The target was a bacterial 4-fold beta flower domain-containing protein: MSQNQQRIIPLYASNGEAEAFLVFPYLFNRGGEWIGWVTPKRDVYSVMGNYVGYLTDDKRITRKRSEDELKPRLQPPSKPGKIATPASIPLAPLMGDLPHSLVDVLLDEPDRLHTVDSGELREDMD

The starting nanobody, numbered sequentially along its chain: QVQLVETGGGLVQPGGSLRLSCAASGFTLSNSWVGWARQVPGKGLEWVSRISLSGSQTYQDSVKGRFTISRDNAKSTVYLQMNSLKPEDTAVYYCAKGVYEGGRSRPLWGQGTQVTVSS

Structure prediction before any mutation:
Amino acid sequence: MSQNQQRIIPLYASNGEAEAFLVFPYLFNRGGEWIGWVTPKRDVYSVMGNYVGYLTDDKRITRKRSEDELKPRLQPPSKPGKIATPASIPLAPLMGDLPHSLVDVLLDEPDRLHTVDSGELREDMD
Amino acid sequence: QVQLVETGGGLVQPGGSLRLSCAASGFTLSNSWVGWARQVPGKGLEWVSRISLSGSQTYQDSVKGRFTISRDNAKSTVYLQMNSLKPEDTAVYYCAKGVYEGGRSRPLWGQGTQVTVSS
Repeated sequence: MSQNQQRIIPLYASNGEAEAFLVFPYLFNRGGEWIGWVTPKRDVYSVMGNYVGYLTDDKRITRKRSEDELKPRLQPPSKPGKIATPASIPLAPLMGDLPHSLVDVLLDEPDRLHTVDSGELREDMD
Repeated sequence: QVQLVETGGGLVQPGGSLRLSCAASGFTLSNSWVGWARQVPGKGLEWVSRISLSGSQTYQDSVKGRFTISRDNAKSTVYLQMNSLKPEDTAVYYCAKGVYEGGRSRPLWGQGTQVTVSS
């Protein structure tokens, strides 16, 4: 029997820290504020609709280091309300080292996922 | 052949200390994400501590301030210094290396070493 409970999936940086929380399709920071979103194909976008990276099965967000493949901007979903993040967060499972060709977004480029207010300093009107 | 061999377990009184060692062979330790997990009697396997290739360290909340992970890349050895041990720390401790392929990670385990904290 299914229960009406919201699944909150922690996402991790390679150092093992949970830096984002997924309630499909929305990504939230540790404060429960909206910072991005994920497509069914695991592509990750900012709140402004800019491509950020790819959500791996081991719960990291990766981006190709070359940065020469840009996906088109997509219109973001409607802004969600804040969430309460879990009081107890599981320690990440042991992670394999990413190949040199990939960047760990949550570890090395965390500002690609940002709240709407923070992002407005970098975006003109679309 | 990749191998991980744990030593340093044993019986210790509450409040005591132990240092676990994990001898690694068949891979370059400095290029790997490694860690310690433990299997507590009657419970599942849980992660204790991890150290990334960059040296960033994470700890389970219950061991923060008491346990320290480190590694000596020249000796290909990972350590877990365990201080202020409690009966709740009684477990089999496993060293592990992460292996990444195709968007997934899985652990490669050592044999384990028993730690028993008892009066």

All structures and binding effects described here were computed, not measured.

In trial 1, p.Thr58Ala in the binder's CDR2 greatly strengthened predicted binding. Both threonine and alanine lay against target Leu91, but with alanine, binder Trp33 and Ser56 also reached that leucine, and binder Arg50 hydrogen-bonded to its backbone. The smaller side chain probably let the target loop settle closer. This variant became the reference.

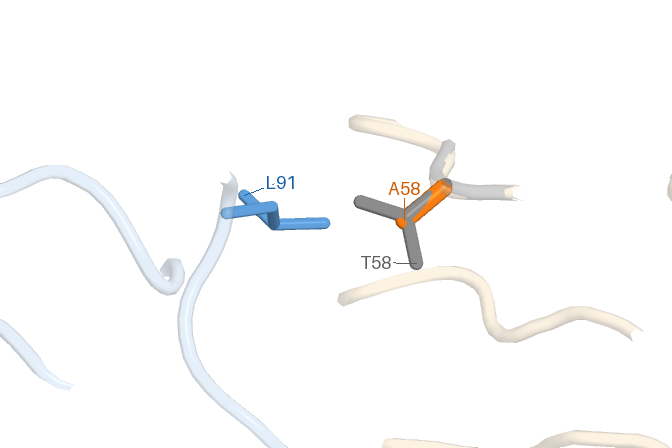
The p.Thr58Ala site by target Leu91, with the old binder laid onto the new pose (old side chain gray, new one orange, target residues blue). Dashes in these pictures mark polar contacts in a single prediction; the text counts only contacts that most of the models share.

Trial 2 was p.Tyr100Lys in CDR3, and the computed verdict was strongly destabilizing for binding. The tyrosine had rested against target Asp58, Gly96, Leu98, Pro99 and Leu102, whereas the lysine variant could not be placed reliably. A flexible, charged chain was presumably a poor replacement for a ring on this largely nonpolar patch.

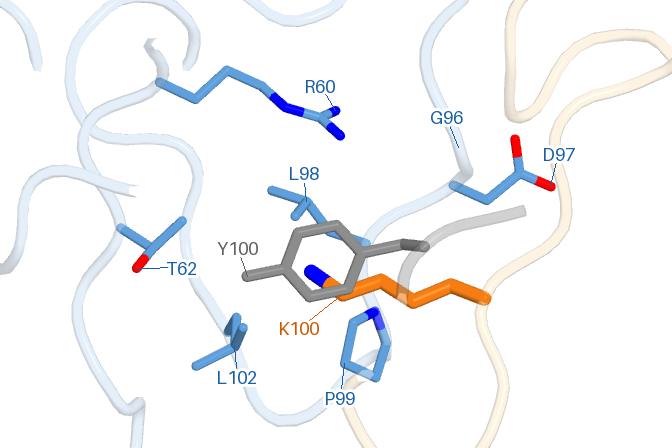
The p.Tyr100Lys variant laid onto the earlier pose, near target Gly96, Leu98, Pro99 and Leu102.

For predicted binding, p.Gly103Asn in CDR3 was beneficial in trial 3. Glycine had offered only backbone-to-backbone hydrogen bonds with target Asp57 and Asp58. Asparagine kept these and added contact with Tyr54 and Thr56 on a target strand, so it seems to have filled spare room without upsetting the pairing. It was carried forward alongside p.Thr58Ala.

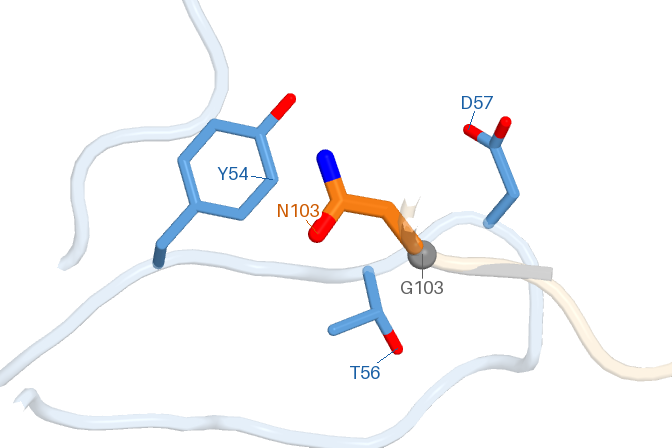
The p.Gly103Asn site with target Tyr54, Thr56 and Asp57.

In trial 4, p.Asn103Phe at the same position greatly weakened modelled binding. Phenylalanine still met target Tyr54 and paired with the Asp57 backbone, but lost Thr56 and the backbone bond to Asp58. Binder Arg50 and Ser56 also let go of target Leu91. The ring may have been too bulky for a space that suited asparagine, which stayed in the reference.

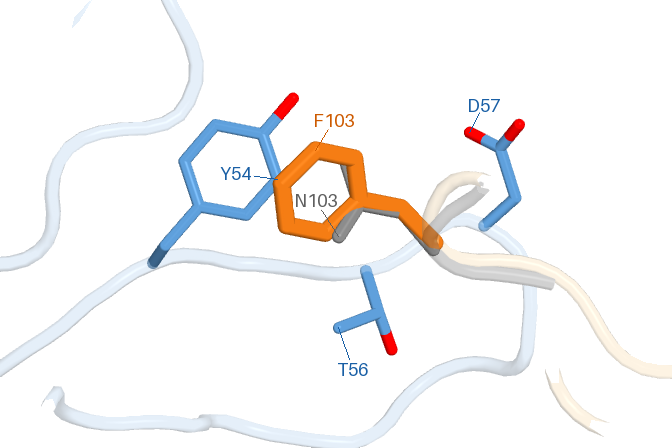
The p.Asn103Phe site with target Tyr54, Thr56 and Asp57.

Trial 5, p.Gly102Ser in CDR3, was predicted to be strongly destabilizing for the complex. Glycine had only grazed target Asp57, and serine made no lasting contact. Binder Leu53 gained target Asn15, but binder Arg50 lost its hold on target Leu91, Ala92 and Pro93. The local contacts did not explain so large a drop; perhaps CDR3 needed a backbone shape that glycine adopts most easily.

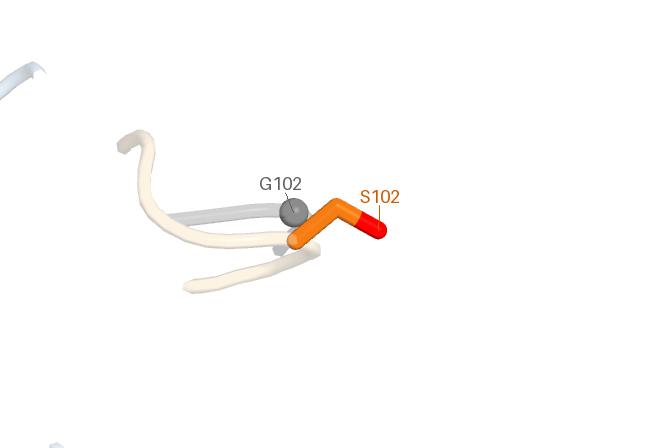
The p.Gly102Ser site, with no target residue near enough to draw.

As far as computed binding went, p.Trp33Tyr in CDR1 was highly detrimental in trial 6. Tryptophan had hydrogen-bonded to the backbone of target Ser14 and touched Gly16 and the stretch from Leu91 to Met95. Tyrosine retained only Leu94 and Met95. Binder Ser52 picked up target Asn15, but binder Arg50 and Ser56 lost target Leu91. The smaller ring apparently could not bridge the two target loops as the indole had.

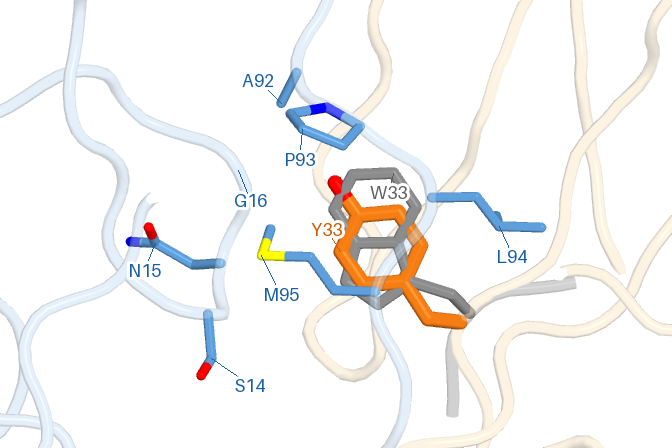
The p.Trp33Tyr site with target Ser14 to Gly16 and Ala92 to Met95.

In trial 7, p.Tyr100Thr in CDR3 sharply weakened predicted binding. No dependable bound arrangement emerged. A short, branched side chain probably could not span the surface that tyrosine had covered, from target Asp58 across to Leu98, Pro99 and Leu102.

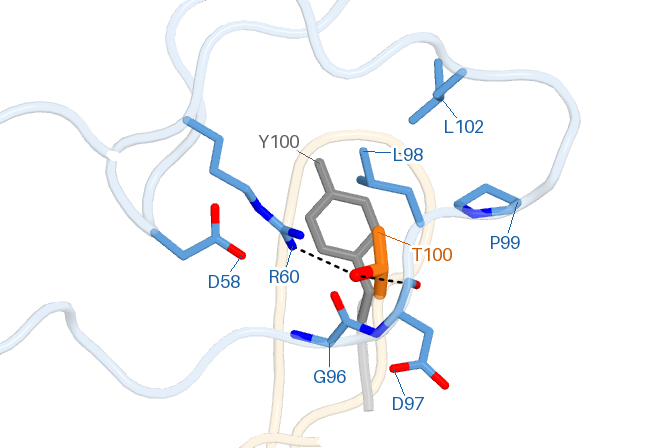
The p.Tyr100Thr site with target Asp58, Leu98, Pro99 and Leu102.

Trial 8 was p.Ser105Tyr in CDR3, modelled as strongly destabilizing for binding. Serine had hydrogen-bonded to target Asp58 and the Gly96 backbone. Tyrosine bonded to the target's Leu94 backbone instead and leaned on Asp57, Asp58, Met95 and Gly96. Binder Tyr100 gained contact with target Thr56 and a hydrogen bond to Asp58, but binder Trp33 lost target Leu91, and binder Arg50 lost its bonds to the target backbone. The large ring likely shifted the binder, buying local contact at a cost elsewhere.

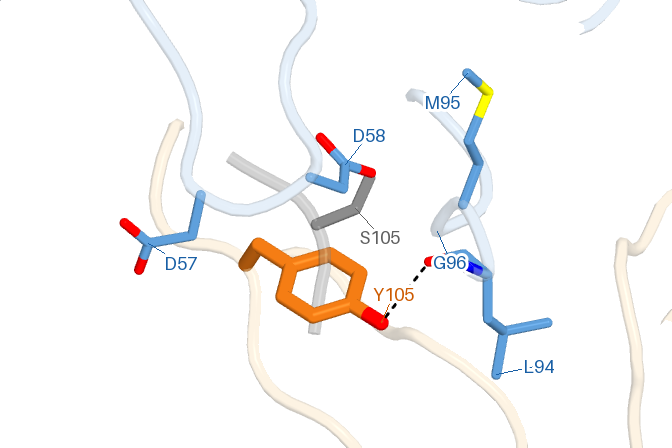
The p.Ser105Tyr site with target Asp57, Asp58 and Leu94 to Gly96, the old binder laid onto the new pose.

For predicted binding, p.Val34Thr in CDR1 was beneficial in trial 9. Threonine has nearly the shape of valine, with a hydroxyl in place of a methyl group. Each only brushed target Leu94, so the contacts did not account for the gain. The substitution joined p.Thr58Ala + p.Gly103Asn in the reference.

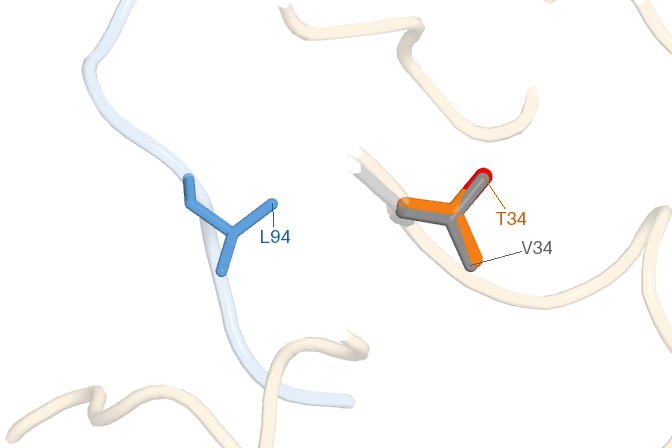
The p.Val34Thr site with target Leu94.

In trial 10, p.Tyr100Met in CDR3 greatly weakened computed binding. Methionine kept target Gly96 and Leu98 and reached Thr56, but gave up Asp58, Pro99 and Leu102. Although binder Asn103 gained a hydrogen bond to target Tyr54, binder Trp33 lost its bond to target Ser14, and binder Arg50 and Ser56 came away from target Leu91. This suggested that hydrophobicity alone could not replace tyrosine's broad, rigid shape.

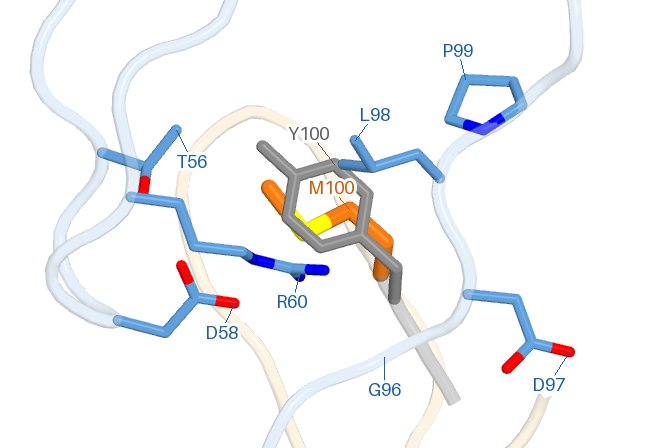
The p.Tyr100Met site with target Thr56, Asp58, Gly96, Leu98 and Pro99.

Trial 11 was p.Tyr100Asn, and the predicted verdict was strongly destabilizing for binding. The variant had no trustworthy placement on the target. A small polar amide would plausibly do little for target Leu98, Pro99 and Leu102, where the ring had sat.

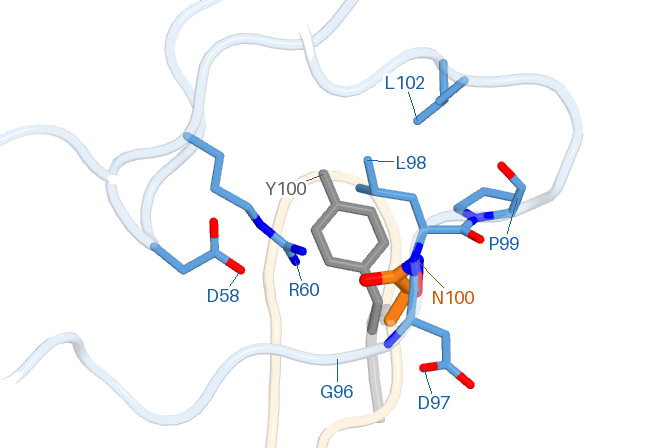
The p.Tyr100Asn site with target Asp58, Leu98, Pro99 and Leu102.

In terms of modelled binding, p.Arg50Ile in CDR2 was highly detrimental in trial 12. Arginine had lain along target Pro93 and Leu94 while hydrogen-bonding to the backbone of Leu91 and Ala92. With isoleucine, the binding geometry was uncertain. Its side chain is shorter and cannot donate hydrogen bonds, which probably left that target loop unsecured.

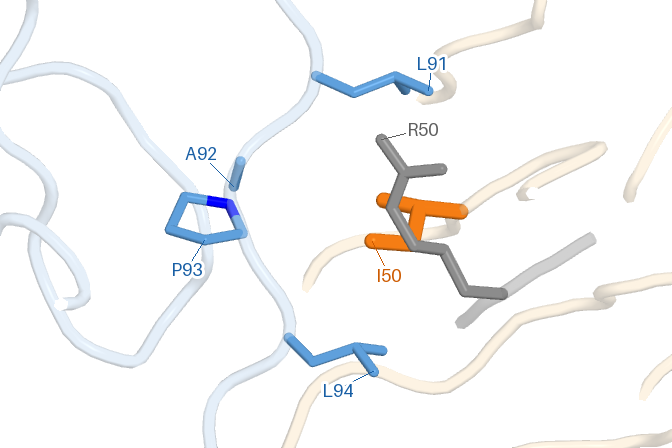
The p.Arg50Ile site with target Leu91, Ala92, Pro93 and Leu94.

In trial 13, p.Tyr100Asp in CDR3 severely weakened predicted binding. No convincing complex was obtained. Besides removing the ring from the target's nonpolar patch, aspartate would have brought a negative charge near target Asp58 and Asp97, possibly adding repulsion to the lost packing.

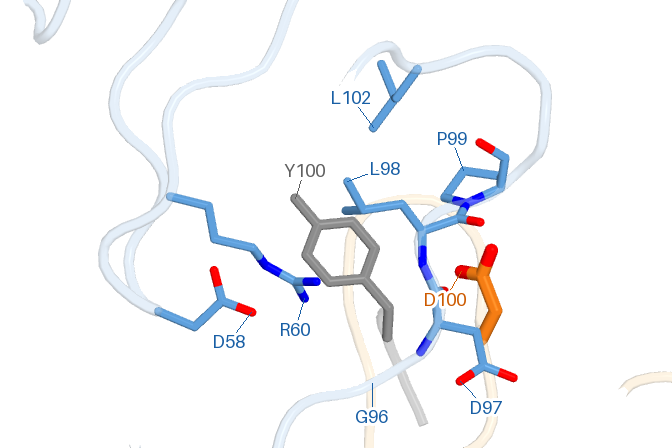
The p.Tyr100Asp variant laid onto the earlier pose, near target Asp58, Asp97, Leu98 and Pro99.

Trial 14, p.Trp33Gln in CDR1, was computed to be strongly destabilizing for the complex. Glutamine touched only target Leu94, without the tryptophan's bond to Ser14 or its contact with Gly16, Leu91, Ala92 and Met95. Binder Arg50 and Ser56 again lost target Leu91. Since glutamine and tyrosine can both donate hydrogen bonds, the indole's size and geometry were probably what mattered.

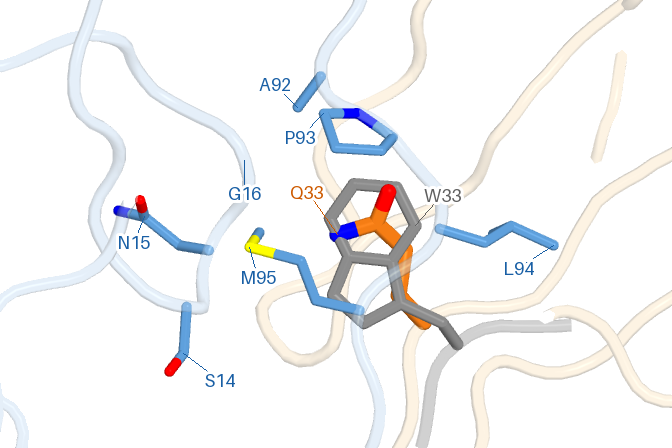
The p.Trp33Gln site with target Ser14 to Gly16 and Ala92 to Met95.

As for predicted binding in trial 15, p.Gly98Ile in CDR3 was highly detrimental. Glycine had made only glancing contact with target Leu94, Met95, Gly96 and Asp97, and the isoleucine variant could not be positioned with any certainty. There was likely no room for a branched side chain so near that loop, and the reference kept its glycine.

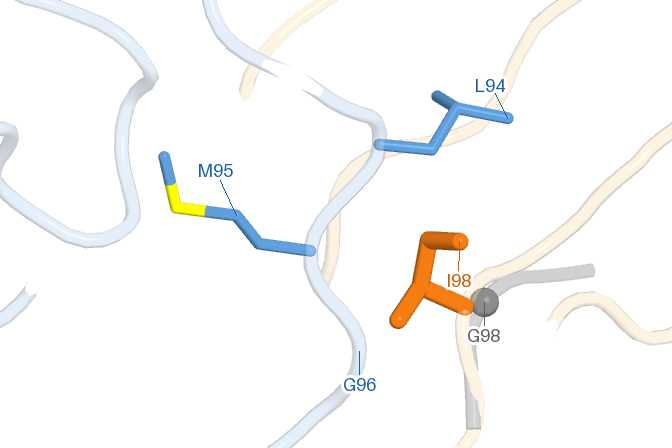
The p.Gly98Ile site with target Leu94, Met95 and Gly96.

The best design overall was p.Val34Thr + p.Thr58Ala + p.Gly103Asn, which had a confidently modelled interface and far better predicted binding than the start.

Its sequence was: QVQLVETGGGLVQPGGSLRLSCAASGFTLSNSWTGWARQVPGKGLEWVSRISLSGSQAYQDSVKGRFTISRDNAKSTVYLQMNSLKPEDTAVYYCAKGVYEGNRSRPLWGQGTQVTVSS

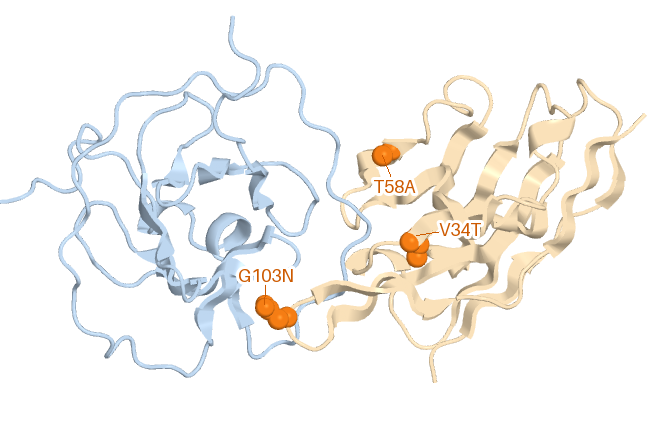
The whole final complex, with the target pale blue, the binder pale orange and the side chains that differ from the start as orange spheres.

Taken together, the predictions favored a binder that held the target's Leu91 to Pro99 loop with tryptophan at 33 to bridge across to target Ser14, arginine at 50 to bond to the loop's backbone, and tyrosine at 100 to cover target Leu98, Pro99 and Leu102. In the final model, binder Trp47 also met target Leu94, and binder Lys97 and Arg104 formed salt bridges with target Asp97 and Asp57 respectively, though these positions were never varied.

Around those anchors, the predictions favored modest side chains on the binder: alanine at 58 beside target Leu91, asparagine at 103 against target Tyr54 and Thr56, a hydrogen-bonding serine at 105 and, for reasons that stayed unclear, threonine at 34. They argued against bulky rings at 103 and 105, against the replacements tried for the glycines at 98 and 102, and against every alternative tried at 33, 50 and 100.